Mutating a minibinder against a flavin reductase family protein

The target was a flavin reductase family protein from Actinomycetes, possibly a single domain of it.

Target sequence: MARFATGVTVLTAGDEHGHGMTANAFSSVSLDPPLVLCCVARAARMHEVITSAQSFAVSILAADQQEVARYFADWRRPRGRAQFDAVEWLRGPRTGAPLLAGSLAWLECELSTVYSGGDHSIFLGEVLSSSTGSDPDALLFFGGGFHQVAC

The site consisted mainly of strands, including the stretch from Phe26 to Ser30 and the residues Leu35, Cys39, Tyr115, His120 and Ile122. Loops contributed Phe4, Ala25, Gly118 and Asp119.

Starting design: GDYRAEYEFAEEDGRFYLERVTIYRAGSSEPLLAAPLNVAFPTPEQQRRMAELVAAVLIEILEAR

A model of the two together, with the target as the first chain:
């Protein structure tokens, strides 16, 4: 069976007292209007933070950001402002959400619609702004591990 | 219009993944819209329920244009 590879992202919402969470359940689903879709567990802290902020940001991780991906997937990571002390980040100008430095690309999104699906919700966001970093290599996840693909 | 959805599912280490949802116009093999995801669920019932919800969202996006 061919292995399926996905890009790794970190969703962020709120400000530096908000929350960040590693996510693979993110998809660009329209270019005009520019829409993205992400799936977030209803029990996750991120669900509450995105709902309160009505916005979120997406940092698309570069190949050398495995440690960042592991950190934001660790459910024991600090809460609040201390959460972002371990990484370099810039405040998103449209949303206030942290944008993780060194990422391949960043999106800032306004929450458009929330769809309830049992233990997860789908958050549909309209992209307010996007930008790219200088590193062309994406961090990939497949086969239970992280990998990189050079462009 | 009449749409159909195709789902790509996987199972690994007791977890049930929704890998992709693709929407077609009925009778066509050309995809209209796709959402590549990689979300895991503890049961196949939750996996299918989410797949159907994603499909409904994608169809709504197609119809709103």
């Amino acid at each position: 069976m061919a292995r399926f590879a996905t890009g790794v992202t970190v969703l962020t919402a709120g400000d530096e007292h908000g929350h960040g969470m590693t996510a693979n359940a993110f998809s660009s689903v329209s270019l005009d209007p520019p829409l993205v879709l992400c799936c977030v567990a209803r029990a996750a802290r991120m669900h509450e933070v995105i709902t309160s902020a009505q916005s979120f940001a997406v940092s698309i991780l570069a190949a050398d950001q495995q440690e960042v991906a592991r950190y934001f997937a660790d459910w024991r990571r600090p809460r609040g402002r201390a959460q972002f002390d371990a990484v370099e980040w810039l405040r998103g100008p449209r949303t206030g959400a942290p944008l993780l430095a060194g990422s391949l690309a960043w999106l800032e999104c306004e929450l458009s619609t929330v769809y309830s699906g049992g233990d997860h919700s789908i958050f549909l966001g309209e992209v307010l702004s996007s930008s790219t970093g200088s590193d062309p290599d994406a961090l990939l996840f497949f086969g239970g591990g992280f990998h990189q693909v050079a462009c | 219009g009449d749409y159909r959805a195709e789902y790509e599912f996987a199972e690994e280490d007791g977890r049930f993944y929704l890998e992709r949802v693709t929407i077609y116009r009925a009778g066509s093999s050309e995809p209209l819209l796709a959402a590549p995801l990689n979300v895991a669920f503890p049961t196949p019932e939750q996996q299918r329920r989410m797949a159907e919800l994603v499909a409904a969202v994608l169809i709504e996006i197609l119809e709103a244009r």

This 65-residue binder met the site with its strands and a helix. All structures and effects came from computational prediction, and none was confirmed by experiment. Each trial added binder mutations to the working design, the best so far, and was compared with it.

Trial 1, R49E/M50L/I61V, ranked about level with the starting design and was not kept. In the binder's helix, Leu50 lay against target Cys39 and Ile122, where methionine had reached Gly117, His120 and Ile122. Val61 traded target Val29 for Leu124 while keeping Leu35, and Glu49 only grazed target Gly118. The exchanges may have balanced out.

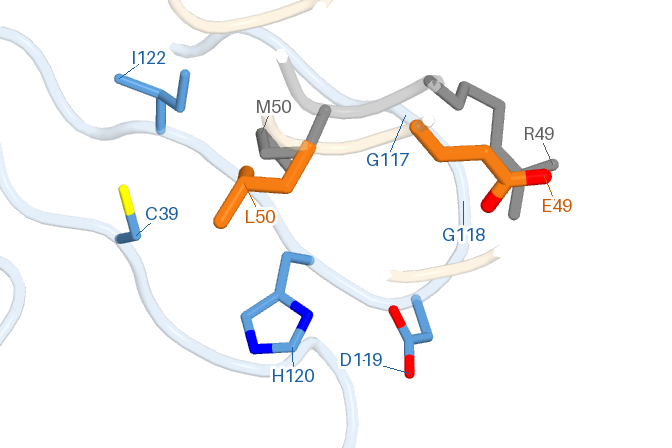
M50L and R49E near target Cys39, Gly118 and Ile122, with old side chains gray, new ones orange and target residues blue. The close-ups each come from a single predicted structure, whose polar contacts are dashed; the description keeps to bonds found in a majority of the models.

Trial 2, R20K/L53F/L58Y, was inferior by the score, and the binder could not be placed reliably. Its Leu53 had rested on target Tyr115 and Ile122, and its Leu58 on Val29. Aromatic rings may have been too bulky for this face of the helix.

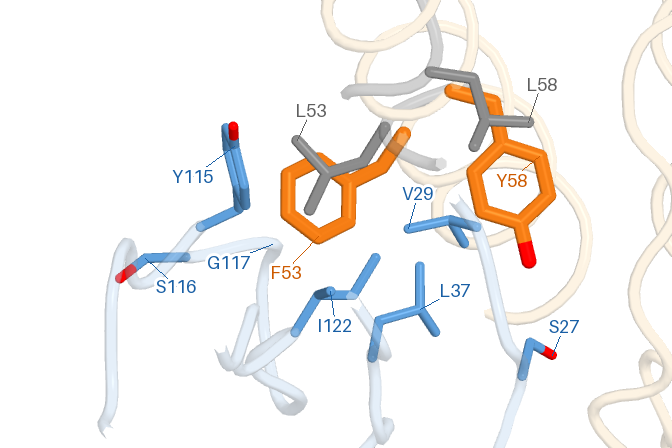
L53F and L58Y with target Val29, Tyr115 and Ile122.

With L33I/A35D/E60V in trial 3, computed binding went down sharply and the binding mode became uncertain. Valine could not replace the hydrogen bond from binder Glu60 to target Tyr115. The strand mutations added branching and a charge near the nonpolar target Val29, so any of the three could have contributed.

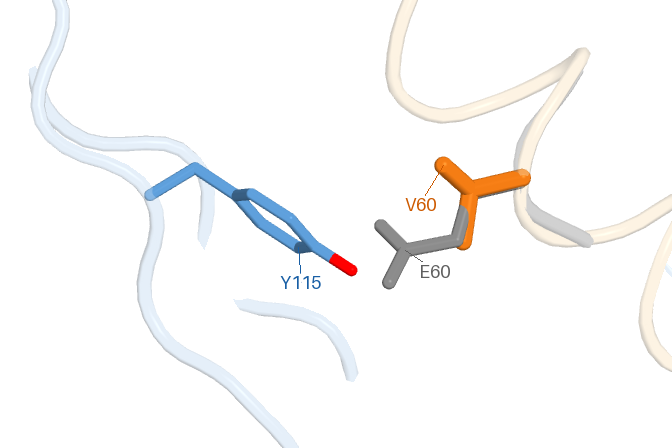
E60V beside target Tyr115, overlaid on the earlier design's pose.

Trial 4, L33W/P36V/V57Y, ranked far worse and yielded no dependable complex. Binder Leu33 had contacted target Val29, and binder Val57 had contacted Tyr115. Large rings at these positions plausibly crowded the interface.

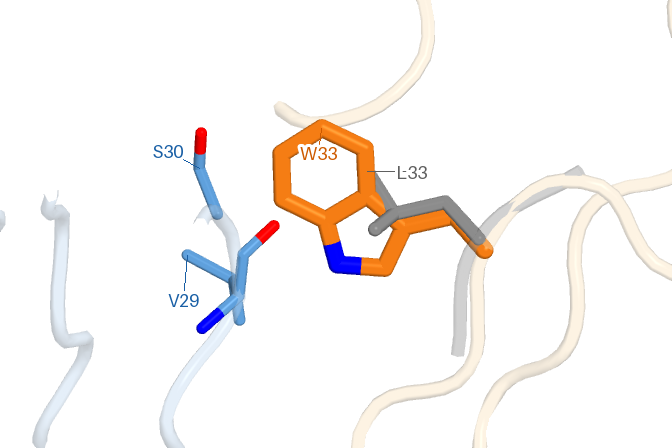
L33W near target Val29 and Ser30, overlaid on the earlier design's pose.

The predicted effect of E19L/P36H/R65Q in trial 5 was positive, and it became the working design. Binder Pro36 had only brushed the target, whereas His36 made a backbone hydrogen bond to target Ser27. Proline lacks an amide hydrogen, so replacing it may have freed the backbone to bond. Binder Leu19 gave target Phe4 a nonpolar partner in place of glutamate, and Gln65 lightly touched target Ser30 and Asp32.

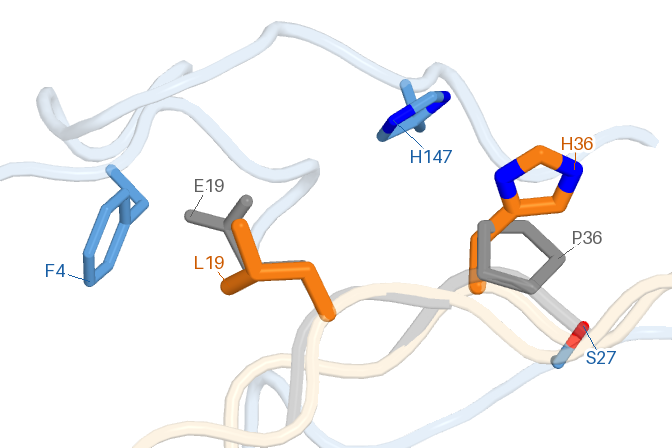
P36H and E19L with target Phe4 and Ser27.

Trial 6, A35I/L37Y/L53A, was far inferior by the score, leaving the binder's position unresolved. Binder Ala35 had sat close to target Ser27 and Val29, and binder Leu37 against Ala25. Enlarging both may have pushed the chains apart, while Ala53 shortened a side chain that had reached target Tyr115 and Ile122.

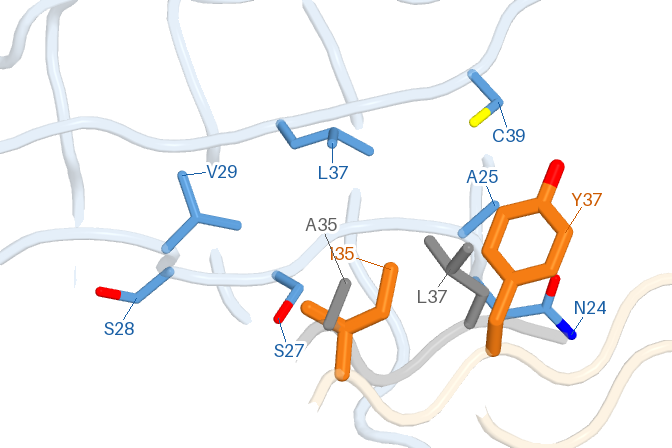
L37Y and A35I among target Ala25, Ser27, Val29 and Cys39.

In trial 7, Q46L/R49E raised computed binding greatly and was carried forward. Binder Gln46 had by then only skimmed target Asp119, but Leu46 settled against both Gly118 and Asp119. Binder Arg49 had held no steady contact, whereas Glu49 hydrogen-bonded to the backbone of target Gly118. Glycine leaves the backbone exposed, which probably suited both a nonpolar cover and a hydrogen-bond acceptor.

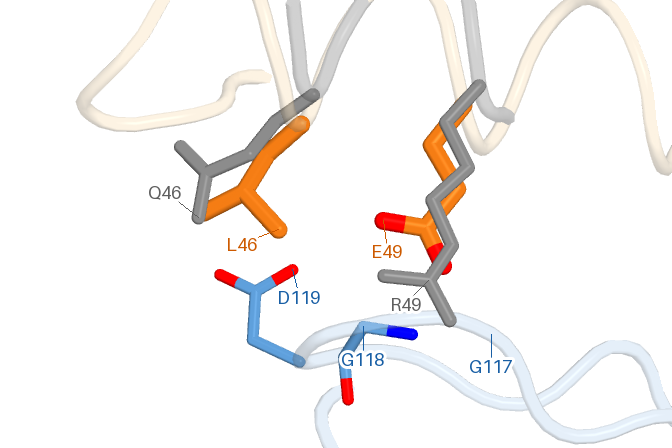
Q46L and R49E beside target Gly117, Gly118 and Asp119.

Trial 8, R20F/A34M/H36M, ranked much worse. Binder Phe20 gained contact with target Phe4, Met36 kept the backbone bond to target Ser27, and Met34 remained peripheral. Target Cys39 exchanged binder Leu37 for Val39 and Met50. These contacts did not explain the drop.

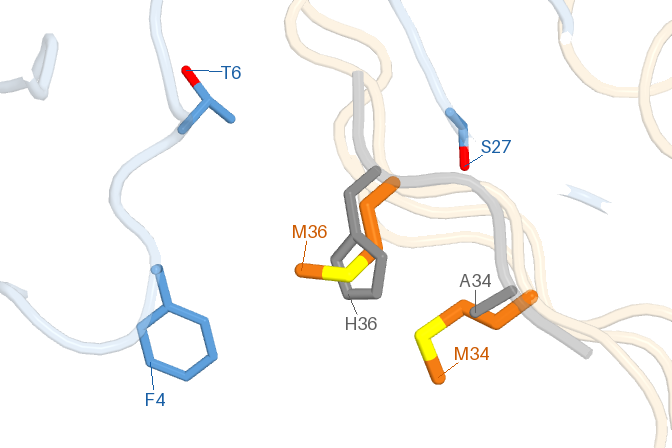
H36M and A34M with target Phe4, Thr6 and Ser27.

Trial 9, M50L/L53A/E60D, was superior by the score and became the working design. Binder Leu50 added target Cys39 and Gly117 to the His120 and Ile122 contacts of methionine. Ala53 gave up close contact with target Tyr115 and Ile122, but binder Val57 now reached Ile122, and Asp60 preserved the hydrogen bond to Tyr115. The shorter side chains may have let the helix seat better, although binder Glu49 lost its hydrogen bond. The result also suggested that L53A was not the main problem in trial 6.

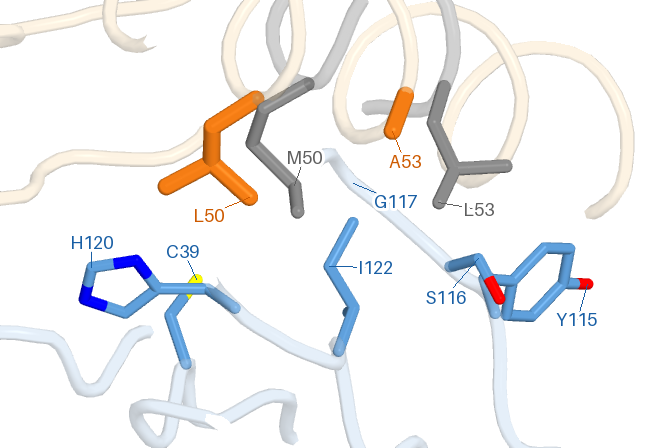
M50L and L53A with target Cys39, Tyr115, His120 and Ile122.

For trial 10, E8D/V57H, the predicted effect was strongly negative, and no trustworthy arrangement emerged. Binder Glu8 had made no steady contact, so the likelier cause was a larger, polar histidine replacing valine against target Tyr115 and Ile122.

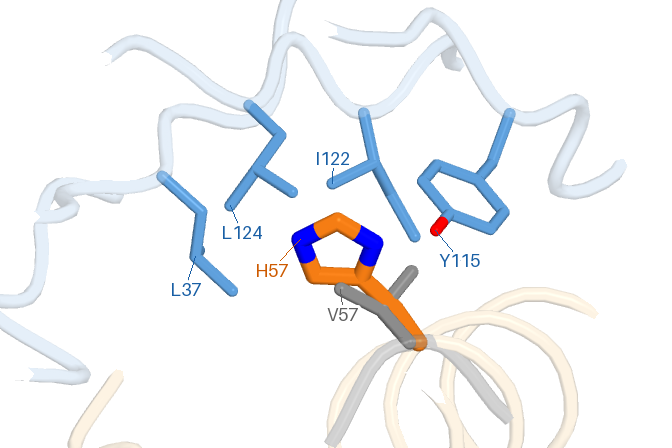
V57H near target Tyr115, Ile122 and Leu124, overlaid on the earlier design's pose.

Trial 11, L19F/L58K, ranked far worse, with the binder's placement in doubt. Both leucines had met hydrophobic target residues, Phe4 and Val29 respectively. Lysine may have forced a charge into a nonpolar patch, though the larger Phe19 could have shared the blame.

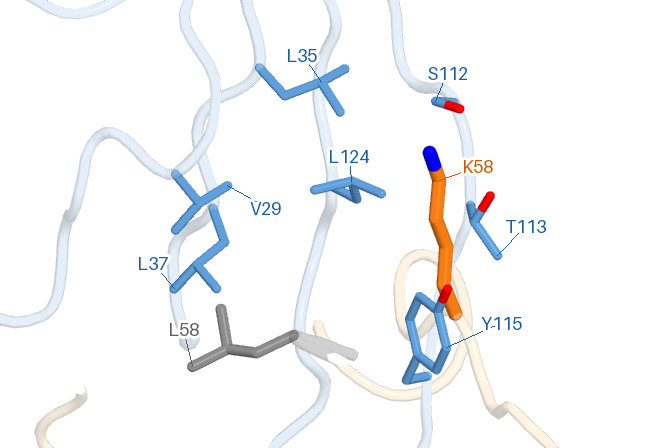
L58K near target Val29, Leu35 and Leu37, overlaid on the earlier design's pose.

Computed binding went down in trial 12, L33R/H36V/L46R. Binder Arg33 hydrogen-bonded to the backbone of target Val29, and Arg46 formed a salt bridge with target Asp119. Val36 kept the bond to target Ser27 and also reached Phe4. The new polar bonds perhaps failed to repay the loss of two leucines and the cost of stripping water from two arginines.

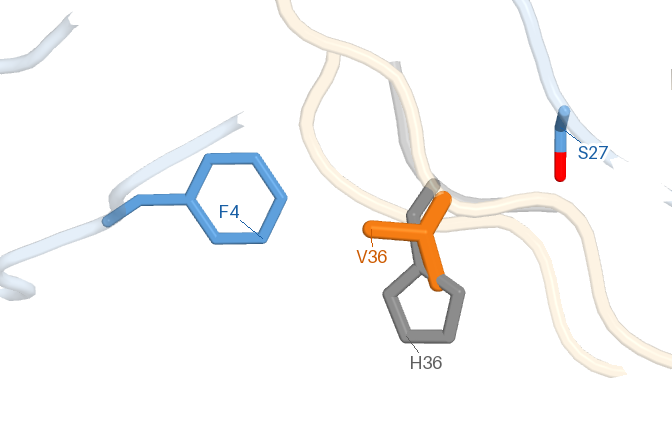
H36V with target Phe4 and Ser27.

Trial 13, F41L/A56Q/I61V, ranked better and was adopted. The mutated residues themselves gained little: Leu41 loosened the contact with target His120, Val61 kept target Leu35 but lost Val29, and Gln56 just reached target Tyr115. Elsewhere, binder Leu37, Leu46 and Asp60 gained contact with target Phe26, Gly118 and Tyr115 respectively. Trimming two side chains may have let their neighbours settle closer.

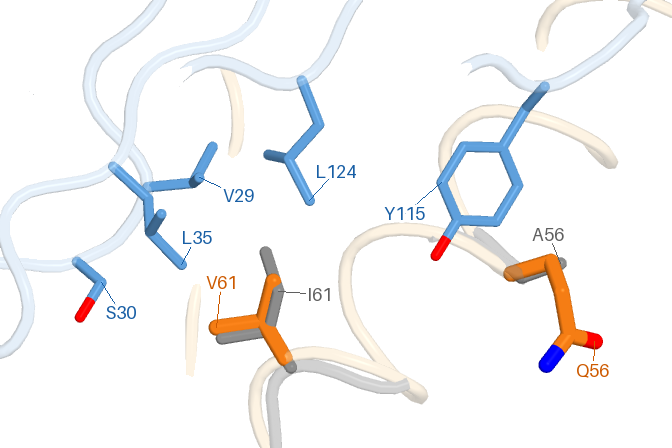
I61V and A56Q with target Val29, Leu35 and Tyr115.

The predicted effect of trial 14, L41K/E49K/L58D, was strongly negative, and the complex was poorly defined. The mutations reversed a charge beside target Gly118 and introduced charges near target His120 and Val29. An aspartate against Val29 was probably costly, since that nonpolar side chain could not offset the charge.

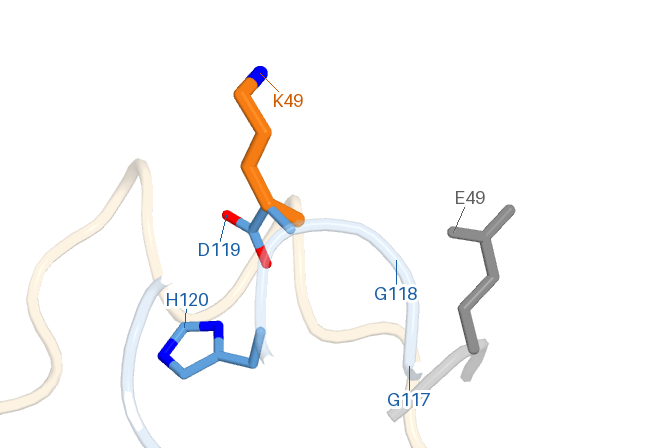
E49K near target Gly118 and Asp119, overlaid on the earlier design's pose.

Trial 15, E8M/V39A/D60F, was far inferior by the score. Binder Met8 contacted target Phe4 as glutamate had, but Ala39 lost target His120 and scarcely reached Ala25. Phe60 could not hydrogen-bond to target Tyr115 and hardly touched it. These losses apparently outweighed a new backbone bond between binder Asn38 and target Asn24.

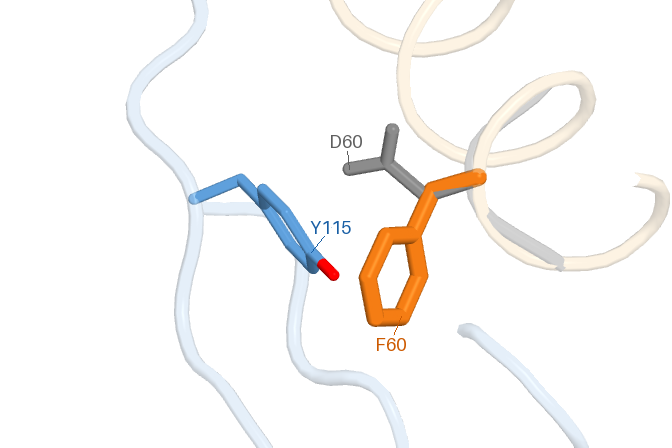
D60F beside target Tyr115.

In trial 16, E8N/L46A/V57E, computed binding fell steeply and no pose could be trusted. Binder position 8, which had touched target Phe4, was shortened, as was the leucine covering target Gly118 and Asp119. Glu57 brought a charge to the spot facing target Tyr115 and Ile122, a likely penalty.

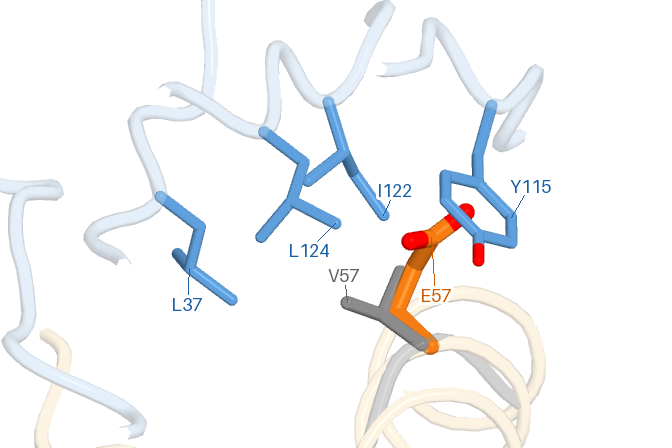
V57E near target Tyr115, Ile122 and Leu124, overlaid on the earlier design's pose.

The best design overall came from trial 13 and included the mutations of trials 5, 7 and 9. It ranked far better than the start, and its interface was predicted with confidence.

Final design: GDYRAEYEFAEEDGRFYLLRVTIYRAGSSEPLLAAHLNVALPTPELQRELAEAVAQVLIDVLEAQ

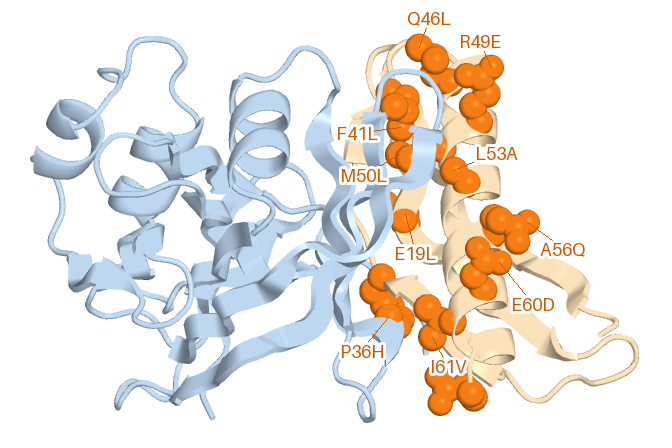
The whole final complex, with the target pale blue, the binder pale orange and side chains that differ from the start as orange spheres.

Because mutations always came in groups, preferences at single positions remained inferences. The predictions favored modest nonpolar side chains on the binder's helix: Leu50, Val54 and Val57 over target Ile122 and its neighbours, Leu58 against target Val29, Val61 against target Leu35, and Leu46 over target Gly118 and Asp119. Along the binder's strands and adjoining loop, they favored Leu19 at target Phe4, Leu33 at target Val29, and Leu37 and Val39 around target Ala25, with position 35 kept small. The favored polar features were a non-proline residue at binder position 36 for the backbone bond to target Ser27, Glu49 beside target Gly118, and an acidic residue at position 60 for target Tyr115.

The predictions argued against rings or charges at binder positions 33, 57 and 58, and against nonpolar replacements at 60. Overall they favored a close fit of medium-sized side chains over added bulk or arginines in place of interface leucines.